Editing a nanobody against a probable nicotinate-nucleotide adenylyltransferase

The target was a probable nicotinate-nucleotide adenylyltransferase from Cyanobacteriota.

Target sequence: MRIALFGTSADPPTAGHQAILCWLAERYDRVAVWAADNPFKSQQTPLQHRAQMLQLLIAEIDPQRQNIGFYQELSSHRTLETVEKAQQWGQVELTLVIGADLIEQLPRWYRIKDLLQQVQLLVIPRPGYGIEESDLARLRELGAKIAIADLTGLDVSSTAYRDRCDPEAVTPKVKAYIHQQHLYKCQDAPKEKLSIR

Starting nanobody, numbered sequentially along the chain: QVQLQESGGGLVQAGGSLRLSCAASAASDYIDTMGWYRQAPGKERAAAAAASSGGTTTAADSVKGRFTISRDNAKNTVYLQMNSLKPEDTAVYYCAALEFGSSYPDYWGQGTQVTVSS

In silico complex, binder last:
Amino acid sequence: MRIALFGTSADPPTAGHQAILCWLAERYDRVAVWAADNPFKSQQTPLQHRAQMLQLLIAEIDPQRQNIGFYQELSSHRTLETVEKAQQWGQVELTLVIGADLIEQLPRWYRIKDLLQQVQLLVIPRPGYGIEESDLARLRELGAKIAIADLTGLDVSSTAYRDRCDPEAVTPKVKAYIHQQHLYKCQDAPKEKLSIR
Amino acid sequence: QVQLQESGGGLVQAGGSLRLSCAASAASDYIDTMGWYRQAPGKERAAAAAASSGGTTTAADSVKGRFTISRDNAKNTVYLQMNSLKPEDTAVYYCAALEFGSSYPDYWGQGTQVTVSS
């Protein structure tokens, strides 16, 4: 069973995140999603709200994708612990999905060689973050098996609104939840996260 | 193993200033974020301010404009300049550090007492 592991700080989750989830669902037997925690919560919408919005984002995919699931129990102090939990699902082939912003720092992660022995990496390109061949080579020397997501043919306009405070960037049910809970102003959207990347 | 050493706490009158410092030991190449938590009497420990290795800083709303965090990566040291102190800032201040890829602080200092008298 090929499983894509997608932990995200999604604050809020956007149509861009939804497009990525659909792209993964066409390529993996399961897409396992959770809301990533932030150790300095004054910067980030509380985990309860982000988890709820992420569930709403998944639920409003039309047509429904039966292989996308929300698994908050995968959220862990360290990514290696997340991977070890997912290994308990049986005979699995795990792909860890990461943003391009994490490539440079990944060699410094806790027990990175052990982590890389248990997963393949799928890198999601991000605006403002170049993917340098020297960084990829360093990761491969540590044992990484790396692919870069080919997002050609995705609606990039939806993805391009991910980090902007634009009412059109969120999906209908997430937008209603944001309004109901009085979440966000444009200035309150995180510019950079201090949590796990 | 990384160890965190705080200094600079003490007793100060309201409206006064203090500067806290926290130095990480030499085994620090994998530290992403260093910062300060505080625990007032009878309260839960809460984040006050943090600085990433890349220079991004944050502060809790209750201290914005009064507390300034700075970081010297060459010395593996973080500083908290605390101005316009109020009695409600009275707390034990804990240095904390996160490794890259961690969701919760991996290392804690022993804490330093800050007491602000009215």

Every structure and binding outcome here was computed, and none was measured.

Incorporating L98E/F100W, the first candidate, was predicted to reduce affinity sharply. In the starting binder's CDR3, Leu98 had rested against target Pro39 and Phe40, and Phe100 against target Gln105 and Arg108. The variant had no reliable bound structure. A charge beside nonpolar rings or the extra bulk of tryptophan could have been responsible. The starting design remained the current lead.

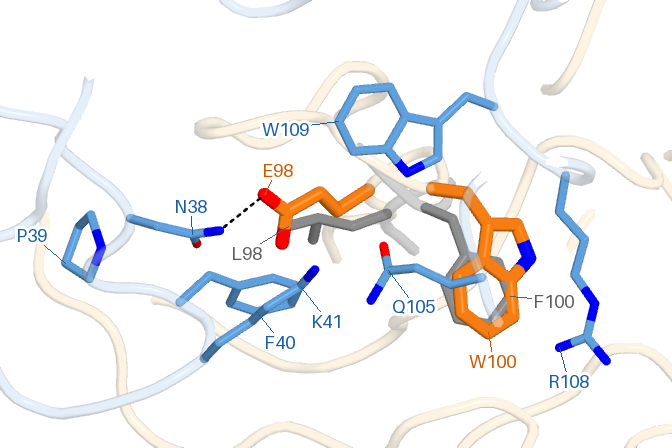
L98E/F100W near target Pro39, Phe40, Gln105 and Arg108, with old side chains gray, new ones orange and target residues blue. Here and below, any dashes link polar atoms that lie close in one sampled model; the description keeps to bonds found in a majority of the models.

E99G/Y104R, applied to this binder, yielded a tighter predicted binder. Glycine gave up the salt bridge from binder Glu99 to target Arg78, while Arg104 kept the tyrosine's backbone hydrogen bond and packing with target His77. Elsewhere, binder Tyr30 gained packing with target Arg108 and binder Thr58 a hydrogen bond to the target's Phe40 backbone, although binder Leu98 left target Pro39. A more flexible CDR3 may have let the nanobody settle differently, but neither edit was tested alone. This candidate became the current lead.

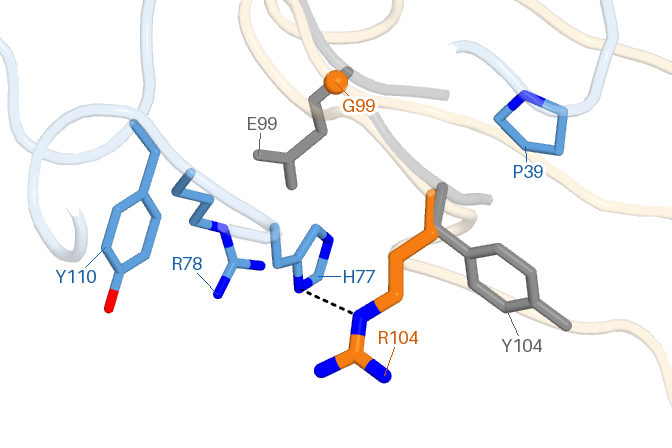
E99G/Y104R with target Pro39, His77 and Arg78.

With Y30W/F100Y on the binder, predicted affinity roughly matched the current lead. In CDR1, Trp30 lay against target Arg108 as tyrosine had. Tyr100 kept the contacts with target Gln105 and Arg108 and added a hydrogen bond to the latter, but lost the phenylalanine's packing with target Trp109. Binder Leu98 regained target Pro39. Aromatic rings suit the flat, charged end of arginine, and these exchanges may have balanced out. Neither edit was kept.

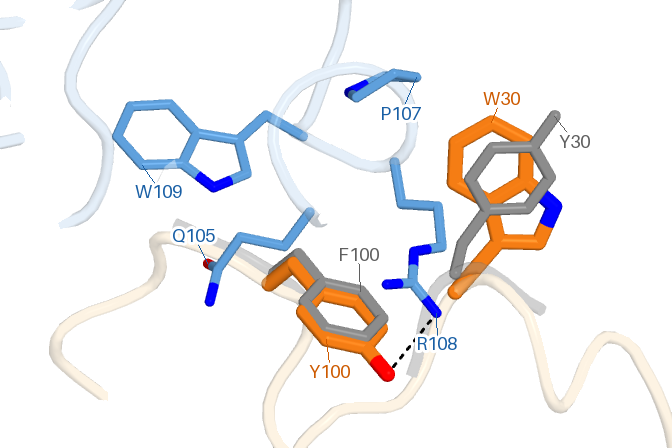
Y30W/F100Y beside target Gln105, Arg108 and Trp109.

Incorporating A50T/F100D was expected to weaken binding greatly. Binder Ala50, in CDR2, had touched target Phe40, and binder Phe100 had covered target Gln105, Arg108 and Trp109. The variant could not be placed with confidence. Aspartate might pair with arginine in principle, but it lacks a ring's broad surface, and threonine may have crowded Phe40. Both edits were dropped.

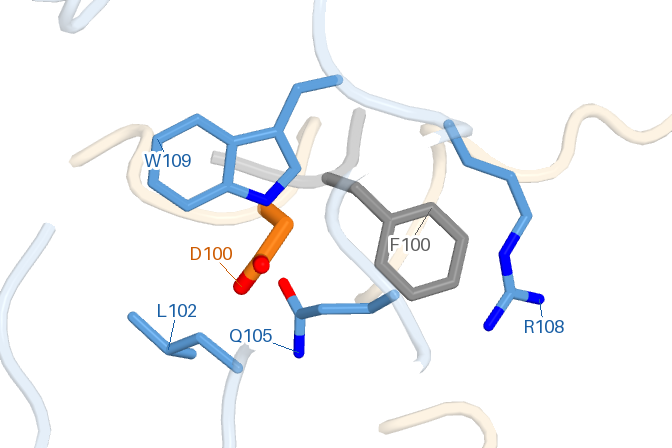
F100D overlaid on the current lead's pose, near target Gln105, Arg108 and Trp109.

A50R/S103I yielded a much looser binder in the prediction and was set aside. Binder Ser103 had hydrogen-bonded to the backbone of target Ser76 and His77 and to target Arg197. No dependable complex emerged for the variant. Isoleucine has no hydroxyl to offer those partners, while arginine in place of binder Ala50 put a long, charged chain where a methyl had met target Phe40. Either could have been costly.

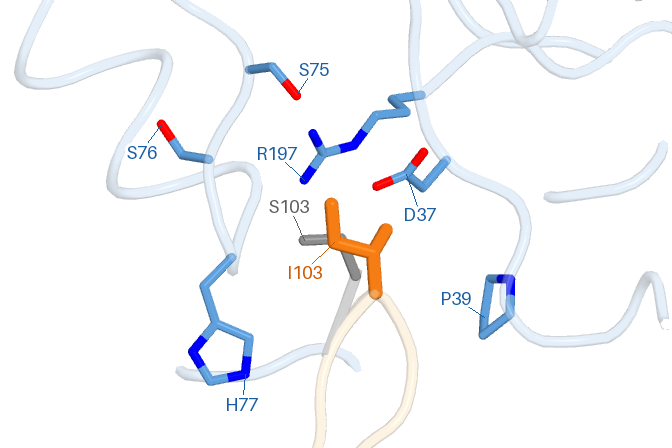
S103I near target Ser76, His77 and Arg197.

For variant A50I/G101H, computed affinity fell far below the current lead. Binder Gly101 had only grazed the target around Thr79 and Trp109, and binder Ala50 had sat against target Phe40. Both edits enlarged very small residues, so crowding was a plausible cause, though the model offered no trustworthy pose to confirm it. The current lead stood.

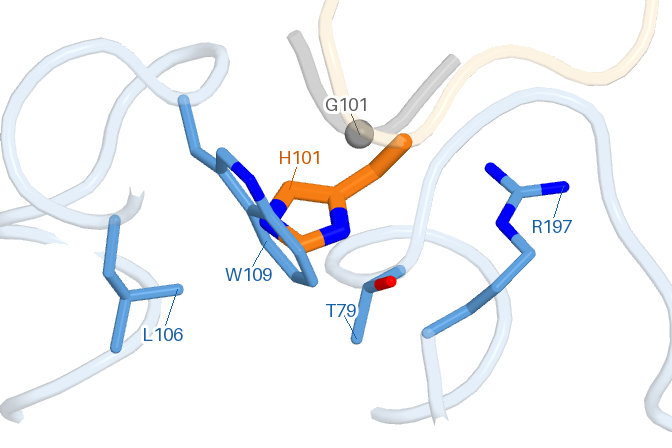
G101H overlaid on the current lead's pose, near target Thr79 and Trp109.

Incorporating A50P/G101A was predicted to lower affinity steeply, and the pair was discarded. The binding geometry became uncertain. Alanine added just a methyl at binder position 101, near target Trp109, whereas proline at position 50 removed a backbone hydrogen-bond donor and could have distorted the strand beneath target Phe40. Every replacement of binder Ala50 so far had accompanied a large predicted loss, although always with a second edit.

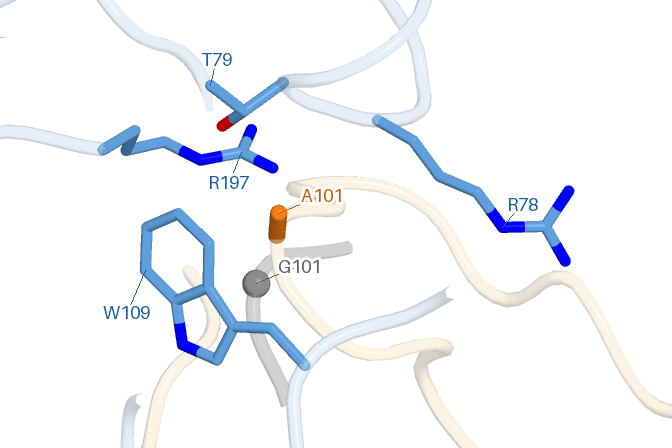
G101A overlaid on the current lead's pose, with target Arg78, Thr79 and Trp109.

S103V/R104P, applied to the current lead, gave a far weaker modelled binder and was not retained. Binder Ser103 and Arg104 had both hydrogen-bonded to target His77 through their backbones, and the variant had no credible docked arrangement. Valine removed the serine's hydroxyl, and proline restricts the backbone and cannot donate a hydrogen bond. Either might have undone this close fit.

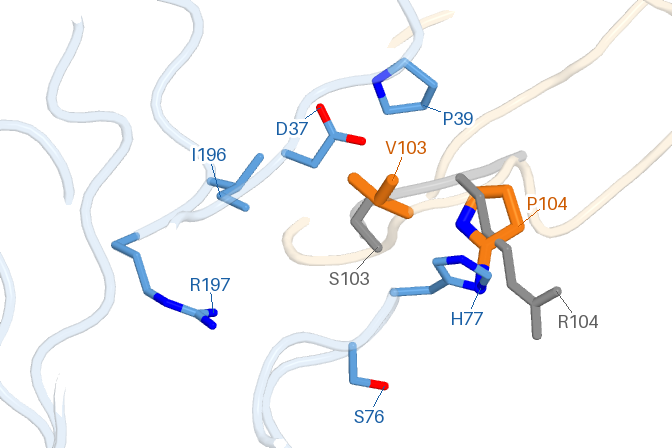
S103V/R104P beside target Ser76 and His77.

With F100Y/G101S on the binder, predicted affinity decreased markedly. Binder Phe100 had lain against target Gln105, Arg108 and Trp109, with binder Gly101 just brushing the surface, but the new contacts could not be established. Because Tyr100 had been tolerated alongside Y30W, suspicion fell on Ser101 or on the combination. Its hydroxyl may have lacked a partner in a confined spot. The current lead was unchanged.

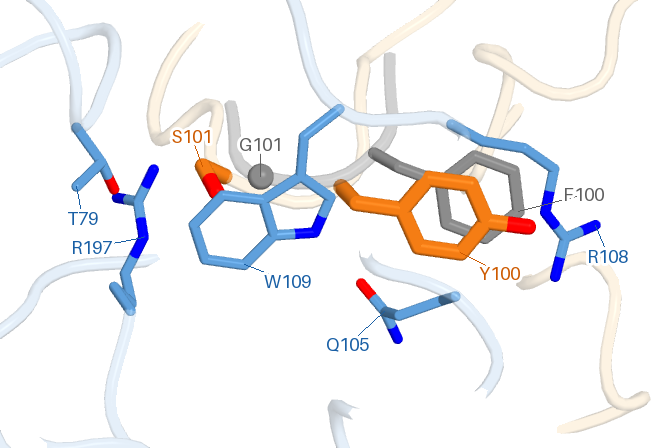
F100Y/G101S overlaid on the current lead's pose, near target Thr79, Gln105, Arg108 and Trp109.

Incorporating L98T/S102F was expected to cut affinity substantially, so neither edit went forward. Binder Leu98 had packed against target Phe40, while binder Ser102 had only skimmed target His77 and Arg78. No convincing complex was found. Threonine may have been too short to reach Phe40, or phenylalanine too large for the serine's place.

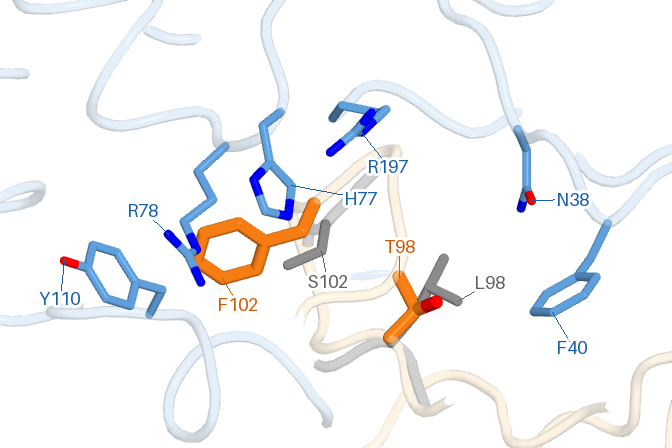
L98T/S102F overlaid on the current lead's pose, near target Phe40, His77 and Arg78.

G101A/S103T yielded a binder predicted to hold the target more tightly, and it became the current lead. Binder Ala101 packed against target Trp109, which glycine had only brushed. Binder Thr103 kept hydrogen bonds to the backbone of target Ser76 and His77 and added packing with target Asp37, though it lost the bond to target Arg197 and one of those to His77. Binder Leu98 also recovered target Pro39. Each edit added one methyl, plausibly filling a small gap, and threonine retained the hydroxyl that valine and isoleucine lacked. The result also pointed to proline as the likelier problem in A50P/G101A.

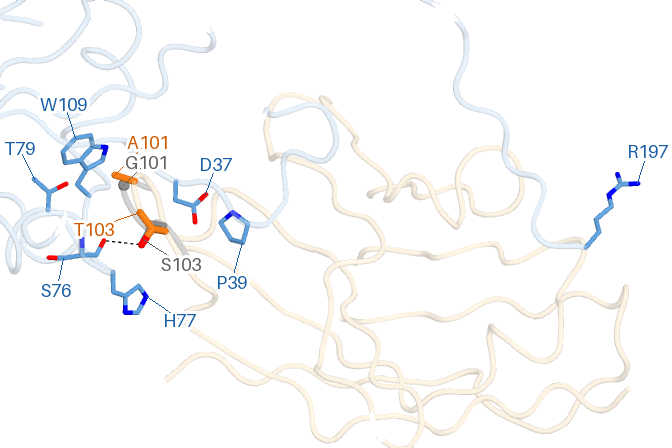
G101A/S103T with target Asp37, Ser76, His77 and Trp109.

For variant Y30Q/R104N, predicted affinity decreased relative to the current lead. Binder Gln30 hardly reached target Arg108, against which tyrosine had packed. Binder Asn104 preserved the backbone hydrogen bond and packing with target His77. The visible change thus suggested that losing the ring at position 30 mattered, though the edits were not separated. Neither was adopted.

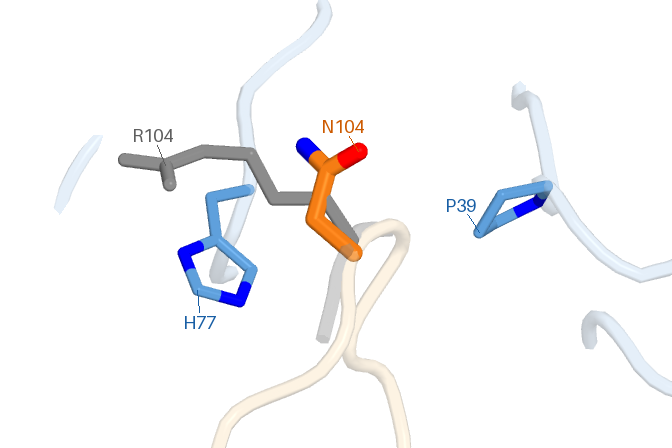
R104N next to target Pro39 and His77.

Incorporating A101V/P105R was predicted to reduce affinity severely. Binder Ala101 had fitted against target Trp109, and binder Pro105 had made only glancing contact with target His77. The variant's placement was unreliable. Branched valine may have overfilled a space suited to a methyl, or losing proline may have loosened CDR3. The current lead stayed.

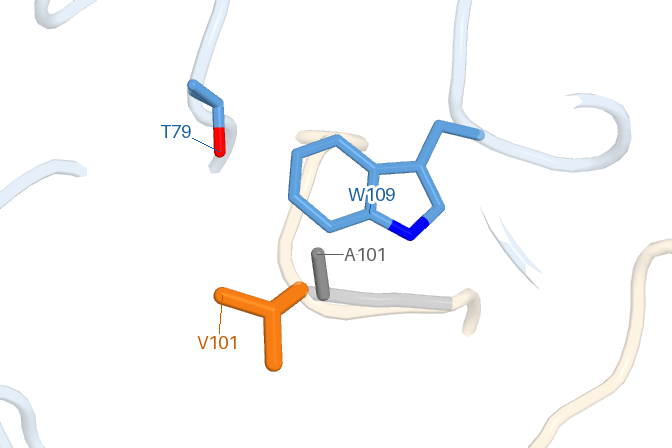
A101V overlaid on the current lead's pose, near target Thr79 and Trp109.

T58N/L98Q, applied to this binder, yielded tighter computed binding and became the current lead. In CDR2, Thr58 had hydrogen-bonded to the target's Phe40 backbone. Asn58 bonded to the backbones of both Pro39 and Phe40 and packed against target Lys41 and Ser42. Binder Gln98 gave up leucine's contact with target Pro39 but stayed on Phe40 and hydrogen-bonded to target Asn38. Target Lys41 also gained a salt bridge with binder Asp32 and packing with binder Thr33 and Ser52, while binder Ala47 left Phe40. Neutral amides both donate and accept hydrogen bonds, which probably suited this loop's polar edges and may explain why glutamine fared differently from glutamate.

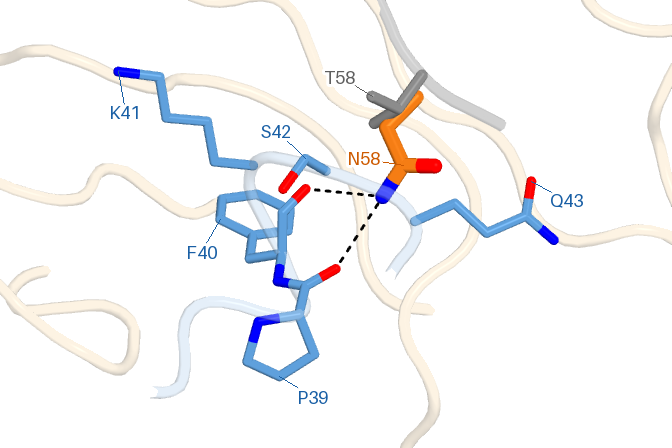
T58N along target Pro39, Phe40, Lys41 and Ser42.

With T33D/F100V on the binder, predicted affinity dropped far below the current lead, and the edits were left out. In CDR1, Thr33 had packed against target Phe40 and Lys41, while binder Phe100 had spanned target Gln105, Arg108 and Trp109. No bound structure could be trusted. Aspartate brought a charge beside the Phe40 ring, and valine probably covered too little of the second patch.

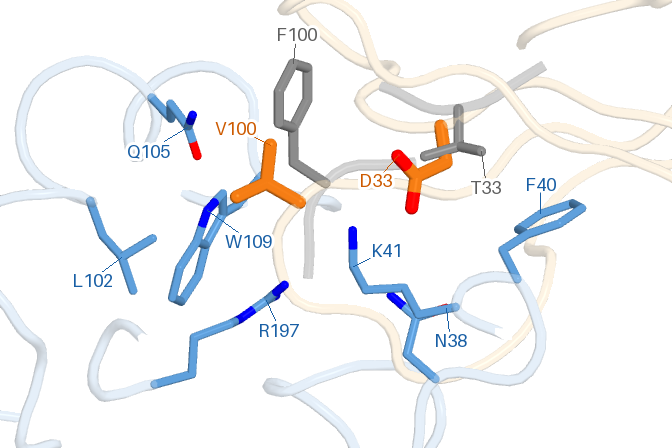
T33D/F100V near target Phe40, Lys41, Gln105 and Trp109.

The best design overall carried T58N/L98Q/E99G/G101A/S103T/Y104R. It had a confidently modelled interface and was predicted to bind far better than the starting nanobody.

Final sequence: QVQLQESGGGLVQAGGSLRLSCAASAASDYIDTMGWYRQAPGKERAAAAAASSGGTTNAADSVKGRFTISRDNAKNTVYLQMNSLKPEDTAVYYCAAQGFASTRPDYWGQGTQVTVSS

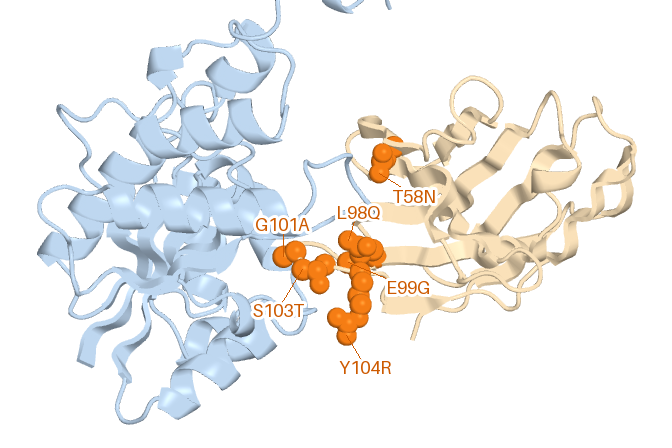
The whole final complex, with the target pale blue, the binder pale orange and side chains that differ from the start as orange spheres.

The predictions favored a binder that engaged three patches. Target Phe40 was enclosed by binder Thr33, Tyr37, Ala50, Ala96, Gln98 and Pro105, with neutral amides at 58 and 98 bonding to its loop and Asp32 pairing with target Lys41. Target Gln105, Arg108 and Trp109 were best met by aromatic rings at binder positions 30 and 100 and a lone methyl at 101. Target Ser76, His77 and Arg78 suited a small hydroxyl side chain at binder position 103, backbone hydrogen bonds from 103 and 104, and the acid of Asp106, while the acid at 99 was dispensable.

Because edits came in pairs, the cautions remained inferences. The predictions argued against replacing binder Ala50, putting acids at 33 or 98 beside target Phe40, or removing the rings at 30 and 100. They also disfavored a polar or larger residue than alanine at 101, a purely nonpolar one at 103, and proline at 104.